# Redesigning a minibinder against a zinc ribbon domain-containing protein

The target was a zinc ribbon domain-containing protein.

Target sequence: MTREEAIKFAEHAVNMTGISEVKEFYRMAAAALTPPTQEQVNKAWRGEWEDMREAYNDVPKRRCSRCKRVFIGPDTPFCEACGAPMTDEAVEMVMEALFESRAD

Starting binder: MSKRERRRFLRELFRLAERDEEAAERAAREAGLSRDFFKGLLENMKILREELGLSEDQVIRVLSLIAQEYLAEARRRAARRRRRRRRRSQ

This is the structural model for those sequences.
């Protein structure tokens, strides 16, 4: 059974029972199997690197927009303190992990 | 360490944190995850579950990815330091 098939089964199973606790279980199962959209990830979690370089030098200095921690060095795909995805590529990596049907 | 082993380790680490956060922080540090980064993972778990509605398995997959990228960056920084030391010693 694929994840998508399991989602469809659970959504239809809600209507096959009159027992409220069973309905709630299947609603929770369907929600748990449904991955968020990229738009939802961007809104709820994604951060942005804010440039904090001082005018007198070229040393890279950046601040995470979410946790406000400051770092020296080049941008990273995830914040080194809070872990938020900071780039389109990082969000794409997250989406790939969410849609993975089997892990090694 | 395989992907499966990393995910199992992280899952166990989060379960330990529910009982004893300081013990979990020590175990995370032994794996190369700083205290601050591990605390950030715990906060991310809250966002992922509450704002994005992810299951435990989905949270573990995402947080394992993030930990892997953190460790990869740590390795890149160590390599840059070795290049600087080698140049200085030559």
């Amino acid at each position: 059974m694929t994840r998508e098939e399991a989602i469809k089964f659970a959504e239809h199973a809600v209507n096959m029972t009159g027992i409220s606790e069973v309905k709630e279980f299947y609603r929770m199962a369907a929600a748990a199997l449904t991955p968020p959209t990229q738009e939802q990830v961007n809104k709820a979690w994604r951060g942005e690197w804010e440039d904090m370089r001082e005018a007198y030098n070229d040393v890279p200095k950046r601040r995470c927009s979410r946790c406000k921690r400051v770092f020296i060095g080049p941008d990273t795909p995830f914040c080194e303190a809070c872990g938020a995805p900071m780039t389109d590529e990082a969000v794409e990596m997250v989406m790939e992990a969410l849609f993975e049907s089997r892990a090694d | 360490m395989s992907k499966r082993e990393r995910r199992r380790f992280l899952r166990e680490l989060f379960r330990l944190a529910e009982r004893d956060e300081e013990a979990a922080e020590r175990a995370a540090r032994e794996a190369g995850l700083s205290r601050d980064f591990f605390k950030g993972l715990l906060e991310n778990m809250k966002i992922l579950r509450e704002e994005l509605g992810l299951s435990e398995d989905q949270v573990i997959r995402v947080l394992s990815l993030i930990a892997q990228e953190y460790l990869a960056e740590a390795r890149r920084r160590a390599a840059r330091r070795r290049r600087r030391r080698r140049r200085r010693s030559q």

Every structure and binding change described here was computed by a model, and none was measured.

1. The first mutant carried R7H, I47R, L52R and Q58L, and the prediction was much weaker binding. In the starting design, R7 formed a salt bridge with target E100, while I47, L52 and Q58 rested against target W45, the P36/Q40/V41/A44 patch and L98, respectively. The mutant could not be placed reliably, perhaps because two arginines now faced largely nonpolar surface. The starting design remained the parent.

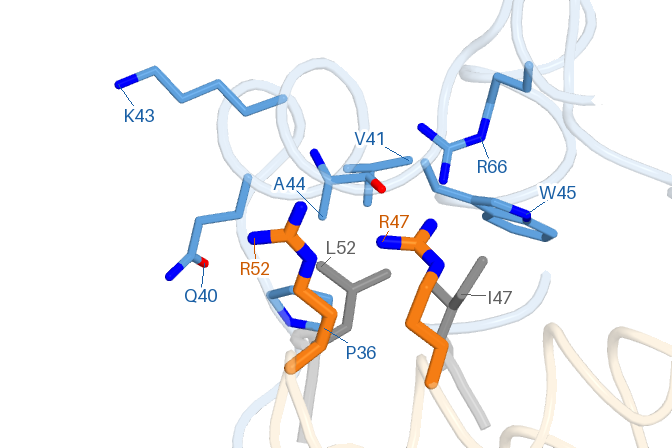
L52R and I47R laid onto the parent's pose near target P36, V41, A44 and W45, with old side chains gray, new ones orange and target residues blue. Here and below, any dashes link polar atoms that lie close in one sampled model; some don't hold up in repeat predictions, and the text doesn't count them.

2. The binder bearing G40A, I47L, I66P and E69N was predicted to stick better than the parent. Where glycine had only grazed the target, A40 set a methyl group against target C82, and L47 reached target A44 as well as W45. P66 kept target F78 and G83 but gave up W45, which binder L63 now touched. N69 lost the glutamate's contacts with target F78 and M93, while binder Y70 gained a hydrogen bond to the backbone of target E80. No single replacement could be credited, and all four were carried into the new parent.

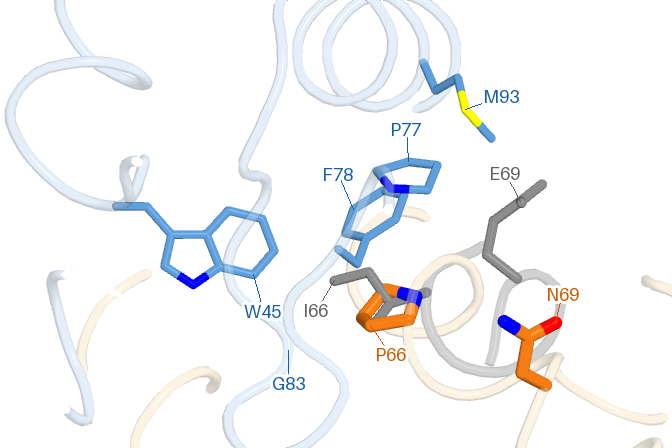
I66P and E69N beside target W45, F78, G83 and M93.

3. For R7L, A40M and L48M, the model expected binding to fall sharply, and it found no dependable pose. Leucine could not reproduce R7's salt bridge with target E100. Methionine may also have been too long for A40's spot against target C82, or a poorer match than L48 for target W45. The parent stayed.

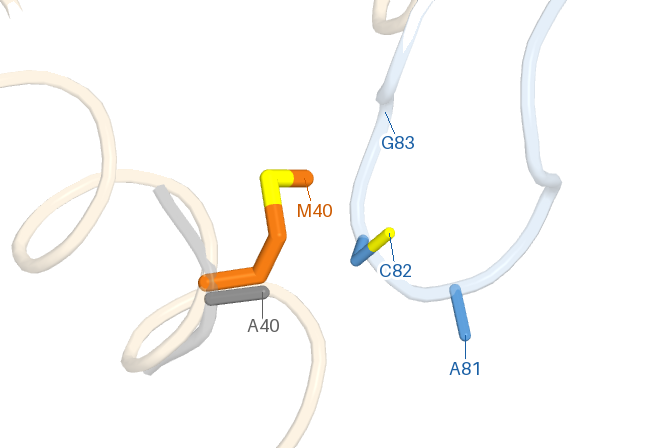
A40M beside target A81, C82 and G83.

4. Against the target, K3M, R7N and L52H made for a much worse predicted binder, with no trustworthy placement. In the parent, K3 and R7 both paired with target E100, and L52 covered the patch around target V41. Removing both charges while making that patch's partner more polar plausibly undermined two anchors at once, and the mutant was dropped.

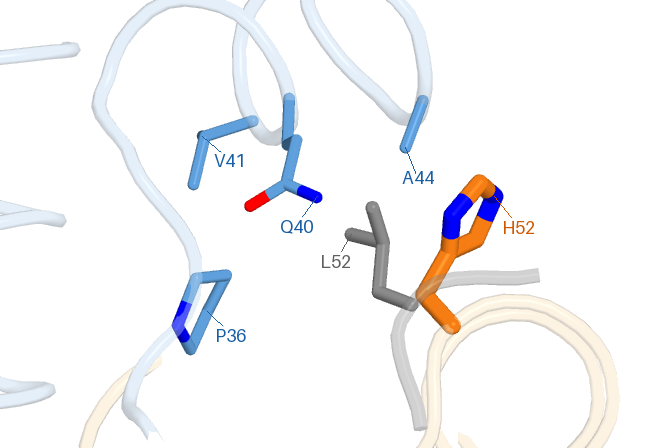
L52H beside target P36, Q40, V41 and A44.

5. R4E, L54F, L63Q and L65Y, compared with the parent, were predicted to reduce affinity greatly. Position 4 had no lasting contact either way, and F54 kept the leucine's partners, target P36 and L98. Y65 traded target V94 for A97, and Q63 lost target W45. Binder N44 also lost its hydrogen bond to W45, so a looser hold on that tryptophan may have contributed. None was kept.

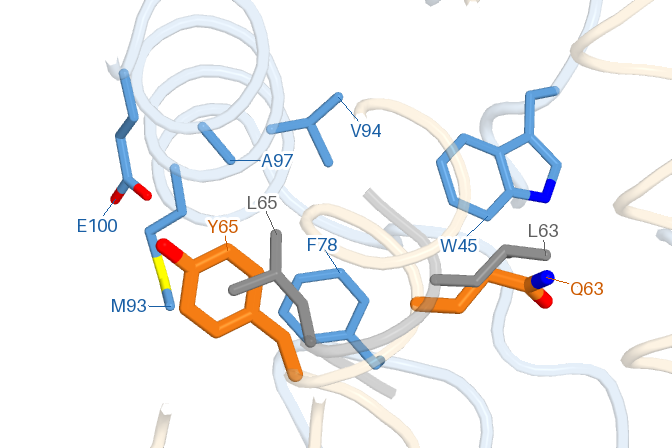
L65Y and L63Q beside target W45, F78, M93, V94 and A97.

6. D36E, D57S and Y70H made the binder bind better in the model. The longer E36 preserved the salt bridge to target R69, and position 57 made no lasting contact before or after. H70 kept the hydrogen bond to the backbone of target E80, though not the tyrosine's packing there. With contacts only retained or lost, the gain had no clear structural explanation. This mutant became the parent.

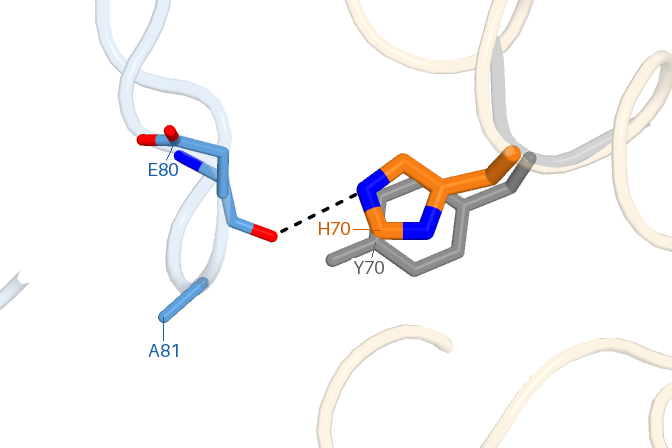
Y70H beside target E80 and A81.

7. With L41M, N44L, P66I and Q68M, the forecast was far weaker binding, and no reliable complex emerged. Binder L41 and Q68 had no regular partners, and P66 lay against target F78 and G83. N44 had hydrogen-bonded to both target W45 and the backbone of target C82. A leucine side chain can make neither bond, which made N44L a likely suspect. The parent was retained.

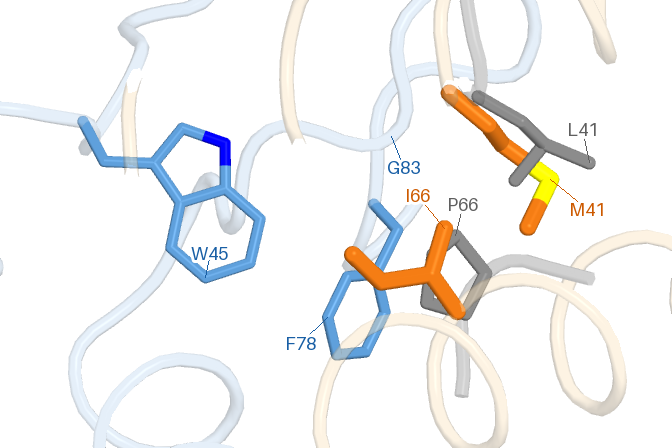
P66I and L41M, shown with target W45, F78 and G83.

8. The mutant bearing E36I, L54A, R61F and V62L was expected to hold the target far less well than the parent. I36 lost the salt bridge to target R69, and the small A54 let go of target P36 and only brushed L98. F61 touched target A97 but lacked arginine's hydrogen bonds to the backbone of A97 and L98. Although L62 added a contact with A97, the binder shifted and R7 parted from target E100. Extra nonpolar contact apparently could not make up for these losses, and the set was discarded.

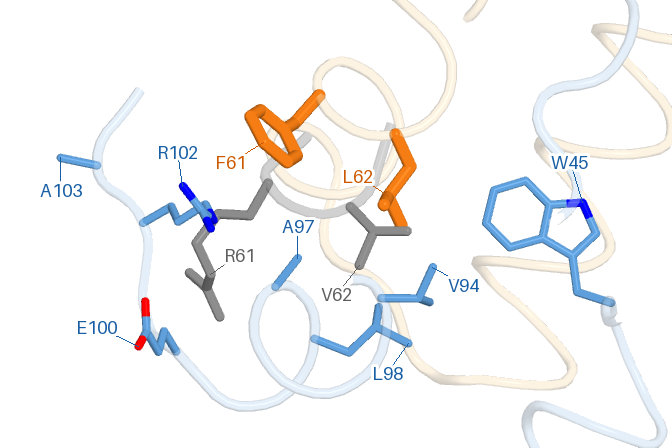
V62L and R61F beside target W45, V94, A97, L98 and E100.

9. For F37A, L54P and L65F, the model expected a steep drop in binding and could not settle on a pose. F37 had only skimmed target E80 and A81, but L54 lay against target P36 and L98, and L65 against target F78, M93 and V94. Proline may have distorted the binder's loop at 54, or the rigid ring at 65 may have fitted poorly. The parent stood.

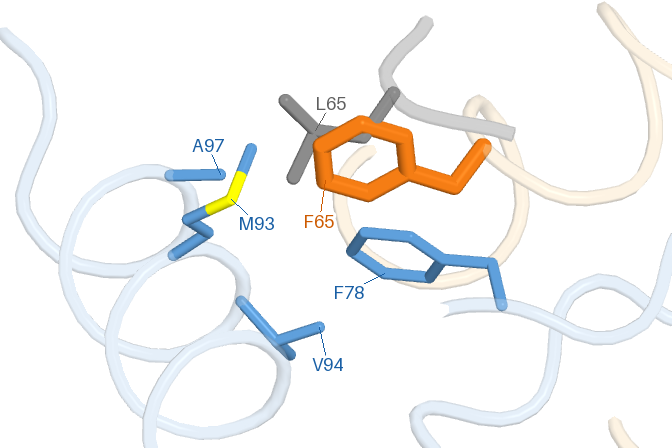
L65F beside target F78, M93, V94 and A97.

10. L47E, L52V, L65M and P66L made for a far poorer binder in the prediction, with its position left uncertain. In the parent, these residues met nonpolar surface at target W45, V41, M93 and F78, respectively. A carboxylate beside the tryptophan and a shorter side chain at 52 were both plausible liabilities. None was carried forward.

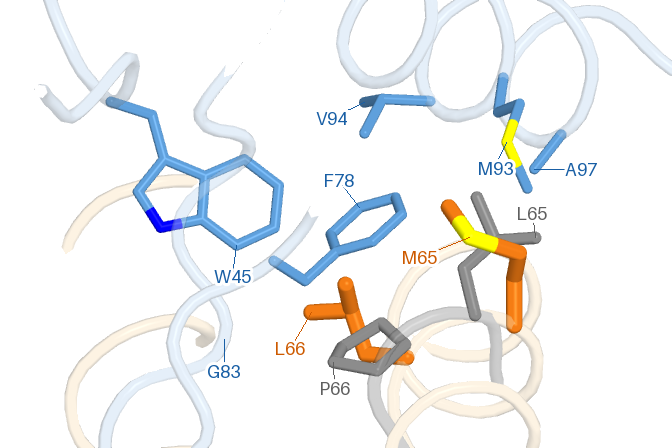
L65M and P66L beside target W45, F78, G83 and M93.

11. A40G, P66V, R80A and R81A were predicted to reduce affinity relative to the parent. Neither binder arginine had a stable partner, nor did the alanines. V66 added target W45 to the proline's contacts, and binder R77 gained a salt bridge with target E80. G40, however, lost the packing against target C82, which may have outweighed those additions. The parent was kept.

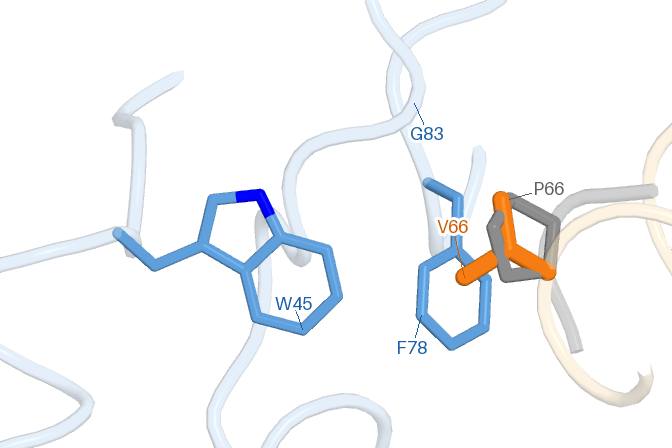
P66V beside target W45, F78 and G83.

12. E36D, V62I, L65R and A72F made modelled binding much worse, leaving no credible pose. Aspartate at 36 had paired with target R69 in earlier designs, and A72 had no regular contact. V62 had nestled against target W45, V94 and L98, where isoleucine would need more room. The likelier problem was R65, a charge where leucine had met target F78, M93 and V94. The mutant was set aside.

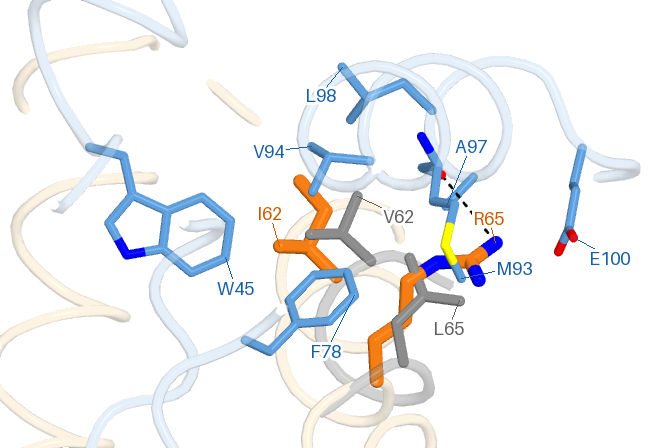
V62I and L65R beside target W45, F78, M93, V94 and L98.

13. The prediction for F37Y, L47I and L52E was greatly weakened binding, without a dependable placement. F37 had been marginal, and isoleucine at 47 had already contacted target W45 in the starting design. Suspicion therefore fell on E52, whose charge would be costly to bury against target P36, V41 and A44. The parent did not change.

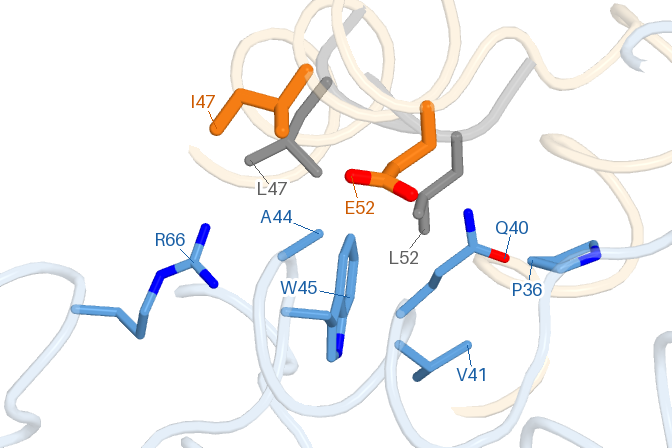
L52E and L47I beside target P36, V41, A44 and W45.

14. The binder bearing E36I, L47G, L48E and Q58I was predicted to stick far worse than the parent, and its pose was unresolved. E36 had paired with target R69, Q58 had touched target L98, and both leucines had leaned on target W45. Swapping them for a glycine and a charge probably stripped away much of the tryptophan's nonpolar cover. These replacements were dropped.

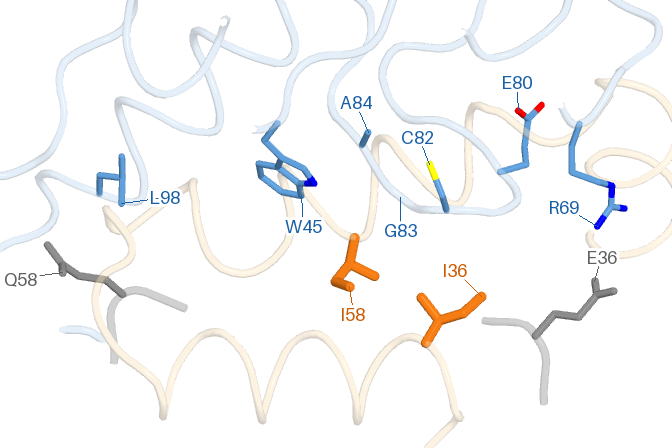
Q58I and E36I laid onto the parent's pose, with target W45, R69, E80 and L98.

15. For L16E, A40S, R75A and R81A, the model expected binding to fall. Only position 40 had been in steady contact, and serine merely grazed target C82 where alanine had sat against it. Binder Q68 gained hydrogen bonds to the backbone of target E80 and A81, but binder N44 and H70 lost theirs to target W45 and E80, and L47 slipped off W45. The exchange seemed unfavorable, and the parent stayed.

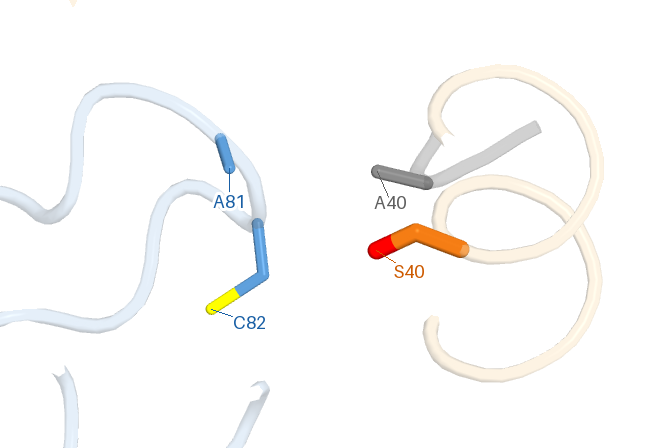
A40S beside target A81 and C82.

16. Against the target, R11Q, A40M and L65M made for a much worse computed binder. Q11 lost only a faint touch on target D104. M40 still met target C82, and M65 still met target F78, M93 and V94, so the contacts did not explain the size of the drop. The mutant was not kept.

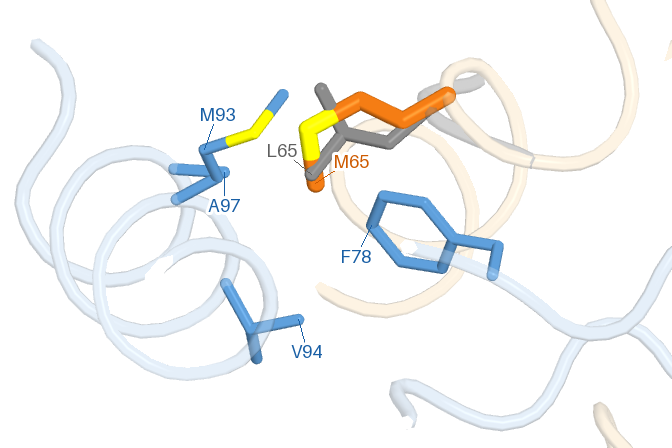
L65M beside target F78, M93, V94 and A97.

17. A40G, L47I, P66I and H70Y, compared with the parent, were predicted to reduce affinity sharply. All four restored starting residues. G40 lost its packing on target C82, and Y70 lacked the histidine's hydrogen bond to target E80. I47 kept target W45 and I66 regained it, while binder L63 lost it. As in mutant 11, binder R77 paired with target E80, yet the parent again came out ahead.

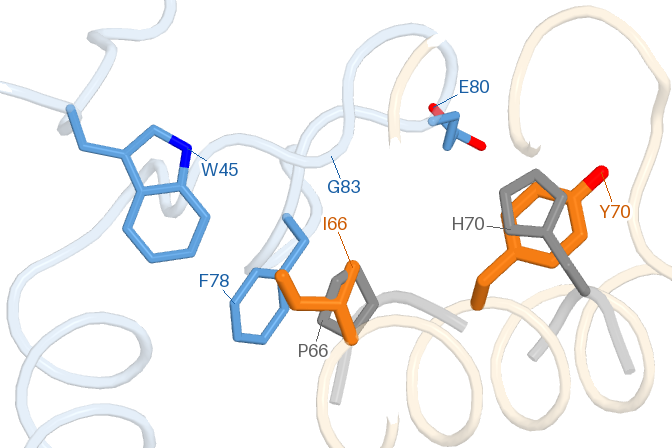
P66I and H70Y beside target W45, F78, E80 and G83.

The best design was mutant 6, which combined D36E, G40A, I47L, D57S, I66P, E69N and Y70H. It had a confidently modelled interface and was predicted to bind far better than the starting design.

Final binder: MSKRERRRFLRELFRLAERDEEAAERAAREAGLSREFFKALLENMKLLREELGLSESQVIRVLSLPAQNHLAEARRRAARRRRRRRRRSQ

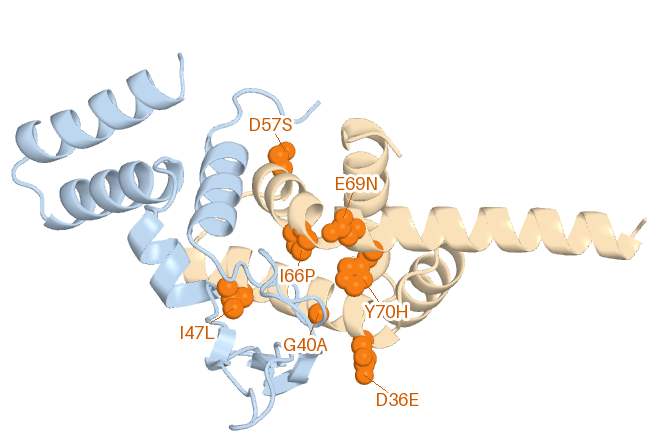
The whole final complex, with the target pale blue, the binder pale orange and side chains that differ from the start as orange spheres.

The predictions favored a core of aliphatic side chains, though replacements always came in groups, so each position's preference remains an inference. Binder L47, L48, V62 and L63 surrounded target W45, L52 and L54 covered the surface running from target V41 and P36 to L98, and L65 met target F78, M93 and V94. Compact residues were favored near target C82 and G83: every mutant that replaced A40 or P66 fared worse.

Around that core, the predictions favored well-placed polar partners. These were N44 for target W45 and the C82 backbone, R61 for the target's A97 and L98 backbone, H70 for the target's E80 backbone, an acid at 36 for target R69, and arginine at 7 for target E100. They argued against putting charges at binder positions 47, 48, 52 or 65, replacing the leucines at 52, 54 or 65 even with other nonpolar residues, and trading the polar anchors for hydrophobic bulk.